# Substitutions in an antibody Fv against a YCII-related protein

The target is a YCII-related domain-containing protein from Actinomycetes.

Target sequence: MFHVLKSTYLQPPDIVNQTRPAHLEWLKGEVAAGRIVLAGRLEDETGAVLITGDISADEARAIVDDDPYTAAEVARYELTPFNGAFRAPGL

Starting Fv, numbered sequentially along each chain: VH: EVTLKESGPALVKPTQTLTLTCTFSGFSLDEKGGVLGWIRQPPGKALEWLANIIWNDMKYYNPSLKNRLTISKDTSKNQVVLTMTNMDPVDTATYYCARIYSLEDDVWGQGTMVTVSS VL: DIQMTQSPSSLSASVGDRVTITCLASEDVFNDLAWYQQKPGKAPKLLIYAASKLQSGVPSRFSGSGSGTDYTLTISSLQPEDFATYYCQQYYDPPYTFGGGTKVEIK

Structure prediction before any mutation:
């Protein structure tokens, strides 16, 4: 299954920003491993959306639990599985 | 009122380990938004970011110096400690403790000059 | 590492002049860019954060602009206390690299 990982920020931007270096390093690792295939901040900057590759629900939960934003309590995630029926080349 | 003061040796021999202490007051490093870091500036040269530590003990290091740097906090003493191993004459610089990236608290220590020579 | 190329390295200007300093990042820094002022023997002072936001207590003659890789600090009417060295810094991706500095000197 593929997953939409939607984050919501729980703190002001200046506080969230203090944890962003760890968050970006984590994100780079997940992208390099292919566990996350697309990620970006929402247009209104209230959170972000991450799209996983084809992984288990337990793996998707582990990804968000390992996000430094979760450990710092500056964001929370909502996880929505979907079947990935249509994929761009290379996914 | 936020204050930061660096302390440590003014002179270090090559290969020795440098230990710098930042003593702070006027804020809580353990509350969300708590941050302290170290920046250095060689004489007549640009600033170089070294390391940050934040409220939940997350630590960030300059990758070019990662194997040489350790940052830690002791909030019971209001201190942050930077350790830098294998000092070399090119590490001669003014070392600043700073609380930065807080909208209301851009605060730097006065800096401490560290000379590395035989 | 994101390289920050700052230009000019120095400039001479008179009180009342408009001064423009540029900072070019080697890749997008998504407006996570700060401008600092430093006087001899003193620690740097933050002027601008998030590319364009003025730090509290900084005079309104200072402004920041730009996006992507290209950023600018402008001093609309240079004052005697503004003769200093200015640094940009990206804080998007560690290491948080600084530009080489721009020394603003009295003409």
């Amino acid at each position: 299954m593929f997953h939409v990982l939607k984050s919501t920020y729980l703190q002001p931007p200046d506080i969230v920003n203090q944890t962003r270096p760890a968050h970006l390093e984590w994100l780079k690792g997940e992208v390099a491993a292919g566990r996350i295939v697309l990620a970006g901040r929402l247009e209104d900057e209230t959170g972000a959306v991450l799209i996983t590759g084809d992984i288990s629900a337990d793996e998707a939960r582990a990804i968000v639990d390992d996000d430094p934003y979760t450990a710092a309590e500056v964001a929370r995630y909502e996880l929505t599985p979907f079947n990935g029926a249509f994929r761009a080349p290379g996914l | 009122e936020v204050t930061l003061k660096e302390s440590g040796p003014a002179l270090v021999k090559p290969t020795q380990t440098l230990t710098l202490t930042c003593t702070f007051s006027g804020f809580s490093l353990d509350e969300k938004g708590g941050v302290l870091g170290w920046i250095r500036q060689p004489p007549g040269k640009a600033l170089e970011w070294l390391a940050n530590i934040i409220w939940n003990d997350m630590k960030y290091y300059n990758p070019s110096l990662k194997n040489r740097l350790t940052i830690s906090k002791d909030t019971s003493k209001n201190q942050v400690v930077l350790t830098m191993t294998n000092m070399d004459p090119v590490d001669t610089a003014t070392y600043y403790c700073a609380r930065i990236y807080s909208l209301e608290d851009d605060v730097w220590g006065q800096g401490t000059m560290v000379t590395v020579s035989s | 590492d994101i390289q920050m190329t700052q230009s000019p390295s120095s400039l001479s200007a008179s009180v009342g002049d408009r001064v423009t300093i540029t900072c070019l990042a080697s890749e997008d820094v998504f407006n996570d860019l700060a401008w600092y002022q430093q006087k001899p023997g003193k620690a740097p002072k933050l002027l601008i954060y998030a590319a364009s936001k003025l730090q509290s207590g900084v005079p309104s003659r200072f402004s920041g602009s730009g996006s992507g890789t290209d950023y600018t600090l402008t001093i609309s009417s240079l004052q005697p206390e503004d003769f200093a060295t200015y640094y940009c810094q990206q804080y998007y991706d560690p290491p948080y690299t600084f530009g080489g500095g721009t020394k603003v000197e009295i003409k």

Every structure here, and every gain, loss or tie, is computed rather than measured.

## The heavy-chain loops

Hypothetically, would heavy-chain I54L make the starting design better or worse at binding?

Result: Worse, by prediction. Heavy-chain I54 rests against target Q18 and T19, whereas the leucine variant cannot be placed reliably on the target. The two side chains are the same size, so the position of the branch may matter.

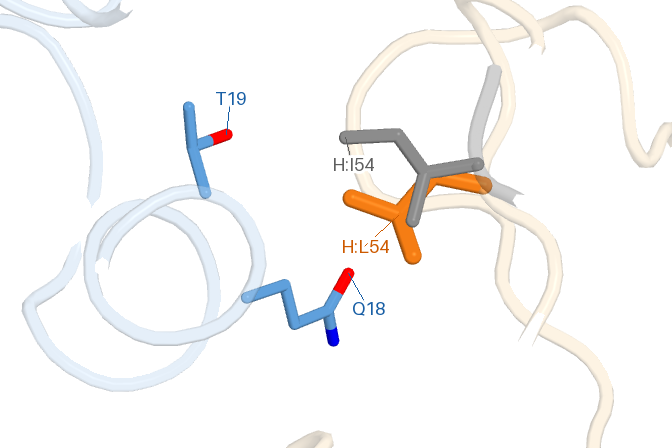
Heavy-chain I54L beside target Q18 and T19, with the old side chain gray, the new one orange and target residues blue. In every panel, a dashed line is a polar contact in that particular model; a bond that most other predictions lack is treated as absent in the text.

Heavy-chain M58P would impair predicted recognition of the target. True?

Result: True, recognition is expected to suffer. Heavy-chain M58 lies against target P68, and with proline no dependable pose emerges. Proline may restrict the loop as well as remove a flexible nonpolar contact. The start remains the working design.

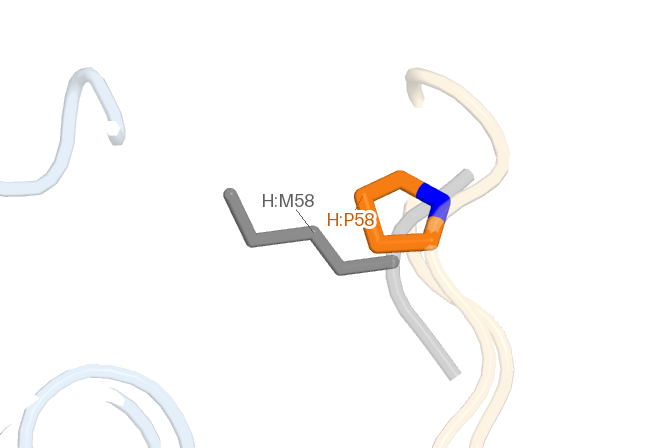
Heavy-chain M58P, with the old binder laid onto the new pose and no target residue close enough to draw.

Should I expect heavy-chain V35D and Y60F to boost binding?

Result: Yes, a boost is predicted, and both substitutions enter the working design. Heavy-chain D35 keeps valine's contact with target Q18 and adds a hydrogen bond, plausibly a better match for that amide. Heavy-chain F60 loses tyrosine's hydrogen bond to the target Q18 backbone but still covers target P21 and A22. This step cannot divide the credit.

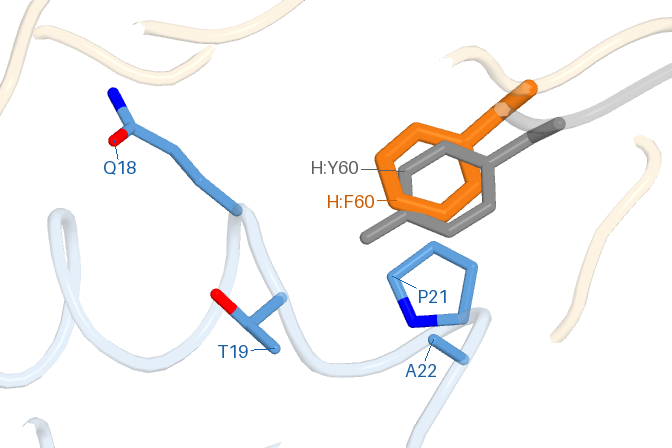
Heavy-chain Y60F with target Q18, T19, P21 and A22.

Could you check whether the version with heavy-chain I54L and Y101F is predicted to outdo the working design?

Result: It is a far poorer binder in the model. Heavy-chain L54 still meets target Q18, but heavy-chain F101, lacking tyrosine's hydroxyl, leaves Q18 and only grazes target D14. I54L is unfavorable alone in the first step, so the loss cannot be pinned on Y101F.

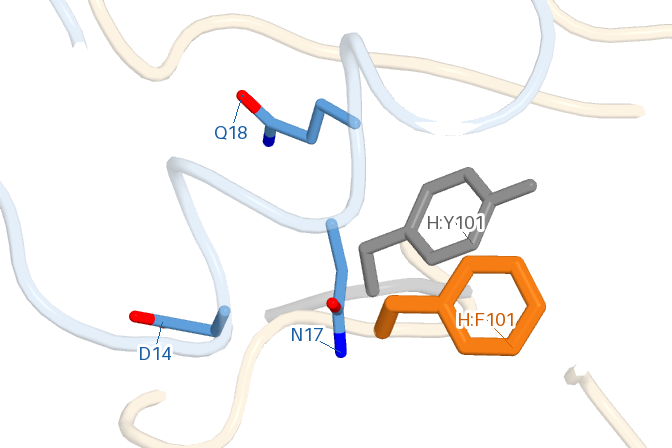
Heavy-chain Y101F with target D14, N17 and Q18.

## CDR-H3 and CDR-L3

Following heavy-chain S102R and light-chain Y92R, how does modelled binding compare with the working design's?

Result: It is predicted to be comparable, and neither substitution is kept. Heavy-chain position 102 only skims the target with either side chain. Light-chain R92 preserves tyrosine's packing against target R20 but brings positive charge near target R20 and R41. Light-chain D93 switches its salt bridge from target K28 to R20, which may offset the repulsion.

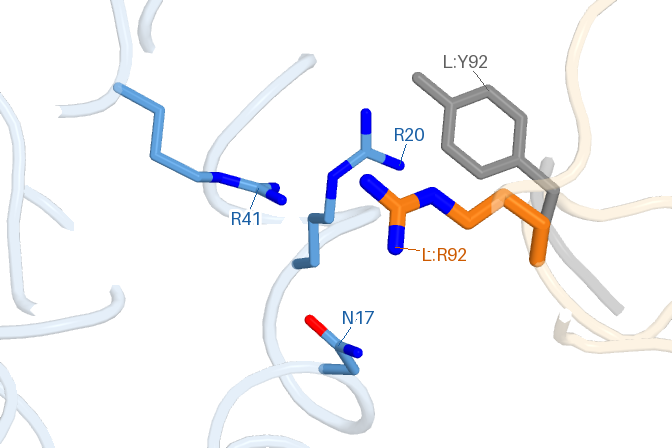
Light-chain Y92R with target N17, R20 and R41, the old binder laid onto the new pose.

Would heavy-chain Y101P with light-chain D93N make predicted binding worse or better?

Result: Better, as computed, and both are carried forward. Heavy-chain P101 gives up tyrosine's contact with target Q18, and light-chain N93 trades a salt bridge with target K28 for faint contact with P21 and L24. These losses do not explain the gain. Proline may reshape the loops, since the heavy-chain G34 backbone now bonds to target Q18, but neither substitution is isolated.

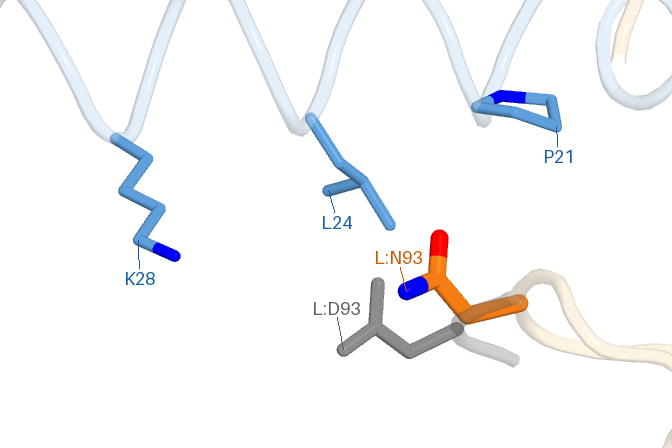
Light-chain D93N with target P21, L24 and K28.

Light-chain Y92E would weaken modelled recognition. True?

Result: True, and the predicted loss is large. Light-chain E92 keeps the backbone hydrogen bond to target R20 and forms a salt bridge with it, but the ring's packing against target R20 and L24 disappears. Light-chain D32 also loses its bridge to R20, so the new ion pair seems merely to replace an old one.

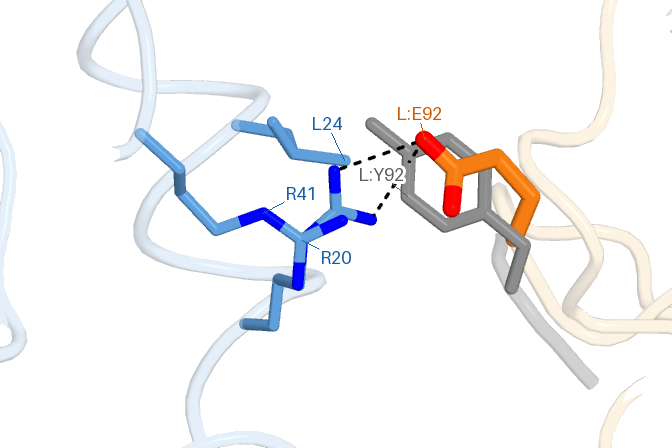
Light-chain Y92E with target R20, L24 and R41.

Should I expect stronger binding from light-chain P94I?

Result: Yes, a gain is predicted, and it joins the working design. Both side chains contact target P21, though the larger isoleucine may fit that nonpolar ring better. Heavy-chain contacts also shift: some lapse, while K32 gains a hydrogen bond to the target E73 backbone and D35 one to target Q18.

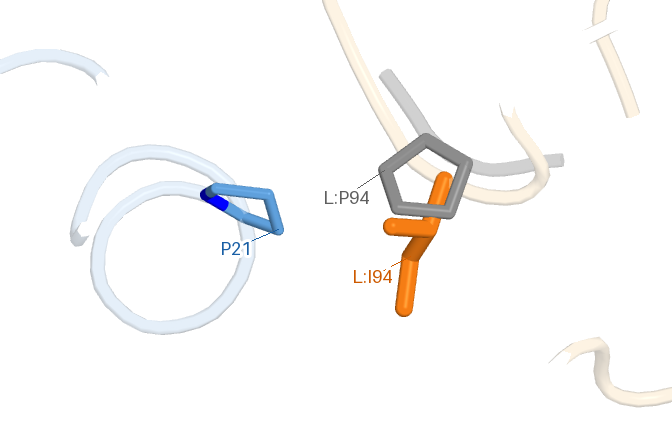
Light-chain P94I with target P21.

## Around target R20 to L24 and the heavy-chain edge

Is the version with heavy-chain F60I and light-chain Y92D a better predicted binder than the working design?

Result: No, it is computed to be far poorer. Heavy-chain F60 covers target P21 and A22, and light-chain Y92 lies along target R20 and L24. The variant has no trustworthy pose, so its contacts are unknown. Removing both rings probably costs too much packing surface.

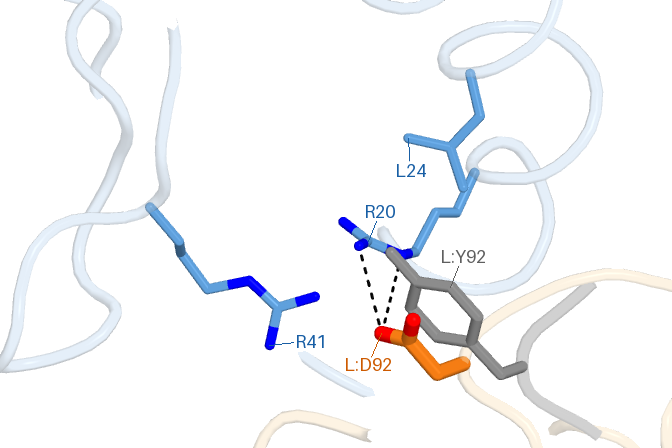
Light-chain Y92D with target R20, L24 and R41.

After light-chain N93V, how does the binder compare with the working design?

Result: It is predicted to bind worse. Asparagine sits against target L24, which valine hardly reaches, and neighboring light-chain Y92 loses its packing against target R20 and L24. Valine's branch near the backbone may disturb this stretch of loop.

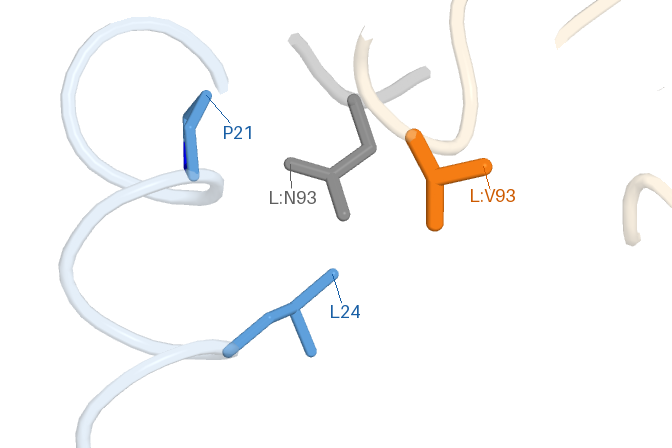
Light-chain N93V with target P21 and L24.

Hypothetically, would heavy-chain K32A and F60M help or hurt binding?

Result: They hurt greatly in the prediction. Heavy-chain A32 touches target I15 but loses lysine's contacts with target Q11 and the E73 backbone. Heavy-chain M60 holds target P21 but not A22, and heavy-chain D35 loses its hydrogen bond to target Q18. Either substitution, or both, could be responsible.

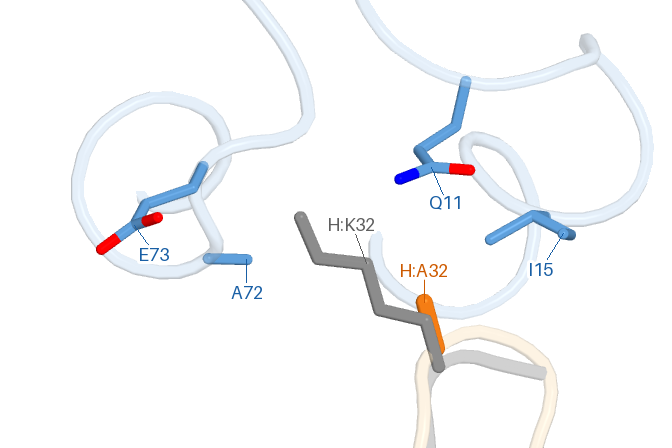
Heavy-chain K32A with target Q11, I15, A72 and E73.

Heavy-chain F60L with light-chain Y92S would impair computed recognition. True?

Result: True, a severe impairment is predicted. No reliable pose remains once the rings facing target P21 and A22, and target R20 and L24, are gone. Leucine is nonpolar but not flat, and serine is small, so together they probably cannot supply the same surface.

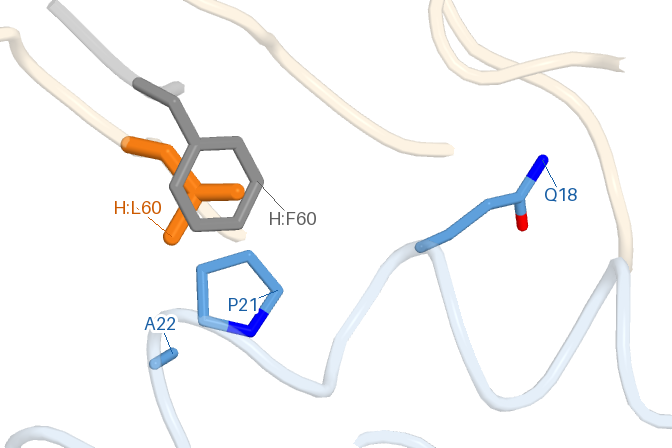
Heavy-chain F60L with target Q18, P21 and A22.

Should I expect heavy-chain F60S alone to boost binding?

Result: No, expect a decline. Serine only brushes target P21, where phenylalanine covers both P21 and A22. This single substitution suggests that the nonpolar patch on the target helix needs a broad partner.

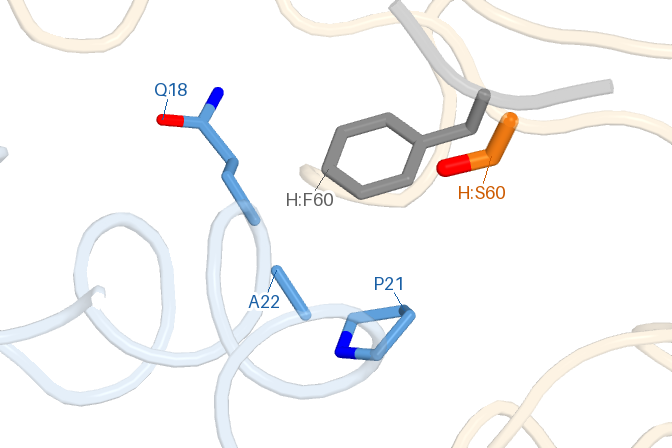
Heavy-chain F60S with target Q18, P21 and A22.

## CDR-H1 and its target neighbors

Could you tell me whether heavy-chain G33I gives a better predicted binder than the working design?

Result: It gives a much poorer one in the model. The backbone hydrogen bond to target Q18 survives and isoleucine adds contact with target I15, but heavy-chain D35 loses its hydrogen bond to Q18 and heavy-chain P101 its packing there. The added bulk may displace these neighbors.

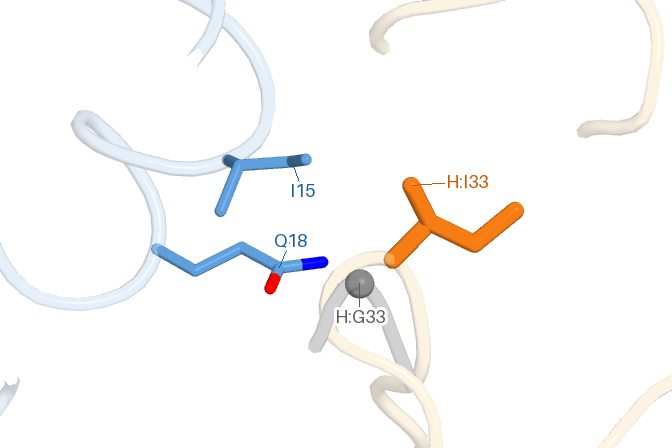
Heavy-chain G33I with target I15 and Q18.

Following heavy-chain K32I and light-chain N93D, how does the binder compare with the working design?

Result: It is expected to bind worse. Heavy-chain I32 still meets target Q11 but lacks the amine to bond with the target E73 backbone. Light-chain D93 keeps target L24 and restores the salt bridge to K28. Heavy-chain W55 gains packing, yet it and heavy-chain D35 lose hydrogen bonds to target Q18, which may outweigh the gains.

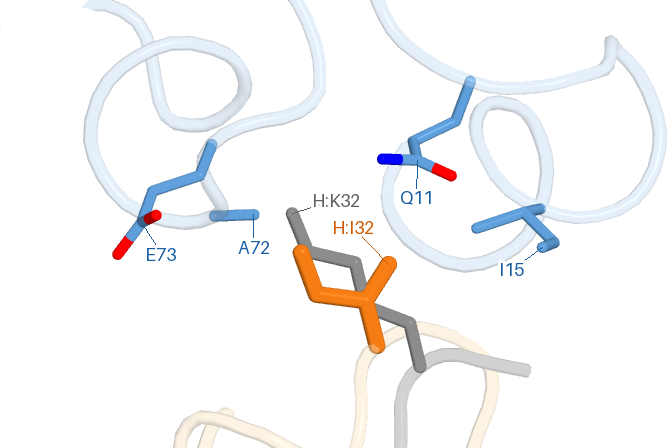
Heavy-chain K32I with target Q11, I15, A72 and E73.

## The whole interface

The best design carries heavy-chain V35D, Y60F and Y101P with light-chain D93N and P94I. It is predicted to bind far better than the start, with a confidently modelled interface.

Final sequence: VH: EVTLKESGPALVKPTQTLTLTCTFSGFSLDEKGGDLGWIRQPPGKALEWLANIIWNDMKFYNPSLKNRLTISKDTSKNQVVLTMTNMDPVDTATYYCARIPSLEDDVWGQGTMVTVSS VL: DIQMTQSPSSLSASVGDRVTITCLASEDVFNDLAWYQQKPGKAPKLLIYAASKLQSGVPSRFSGSGSGTDYTLTISSLQPEDFATYYCQQYYNIPYTFGGGTKVEIK

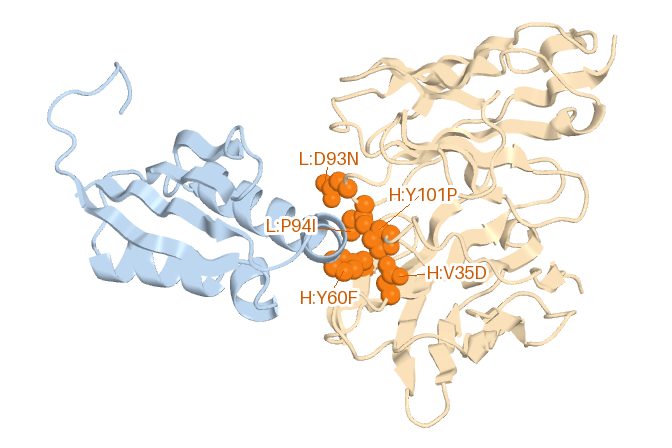
The final complex, with the target pale blue, the binder pale orange and side chains that differ from the start as orange spheres.

The predictions favor surrounding target Q18 with hydrogen bonds from heavy-chain G33, D35 and W55, and with packing from heavy-chain I54 and P101. Target P21 suits nonpolar partners, namely heavy-chain F60 and light-chain I94. Target R20 takes a salt bridge from light-chain D32, backbone hydrogen bonds from light-chain Y91 and Y92, and packing from a large side chain at 92. Light-chain N93 against target L24 and heavy-chain K32 reaching target E73 complete the favored set.

The predictions argue against bulk at heavy-chain 33, leucine at 54, proline at 58 and loss of the ring at 60. On the light chain they disfavor acidic or small residues at 92 and valine at 93. Some of these preferences rest on paired substitutions and are less certain.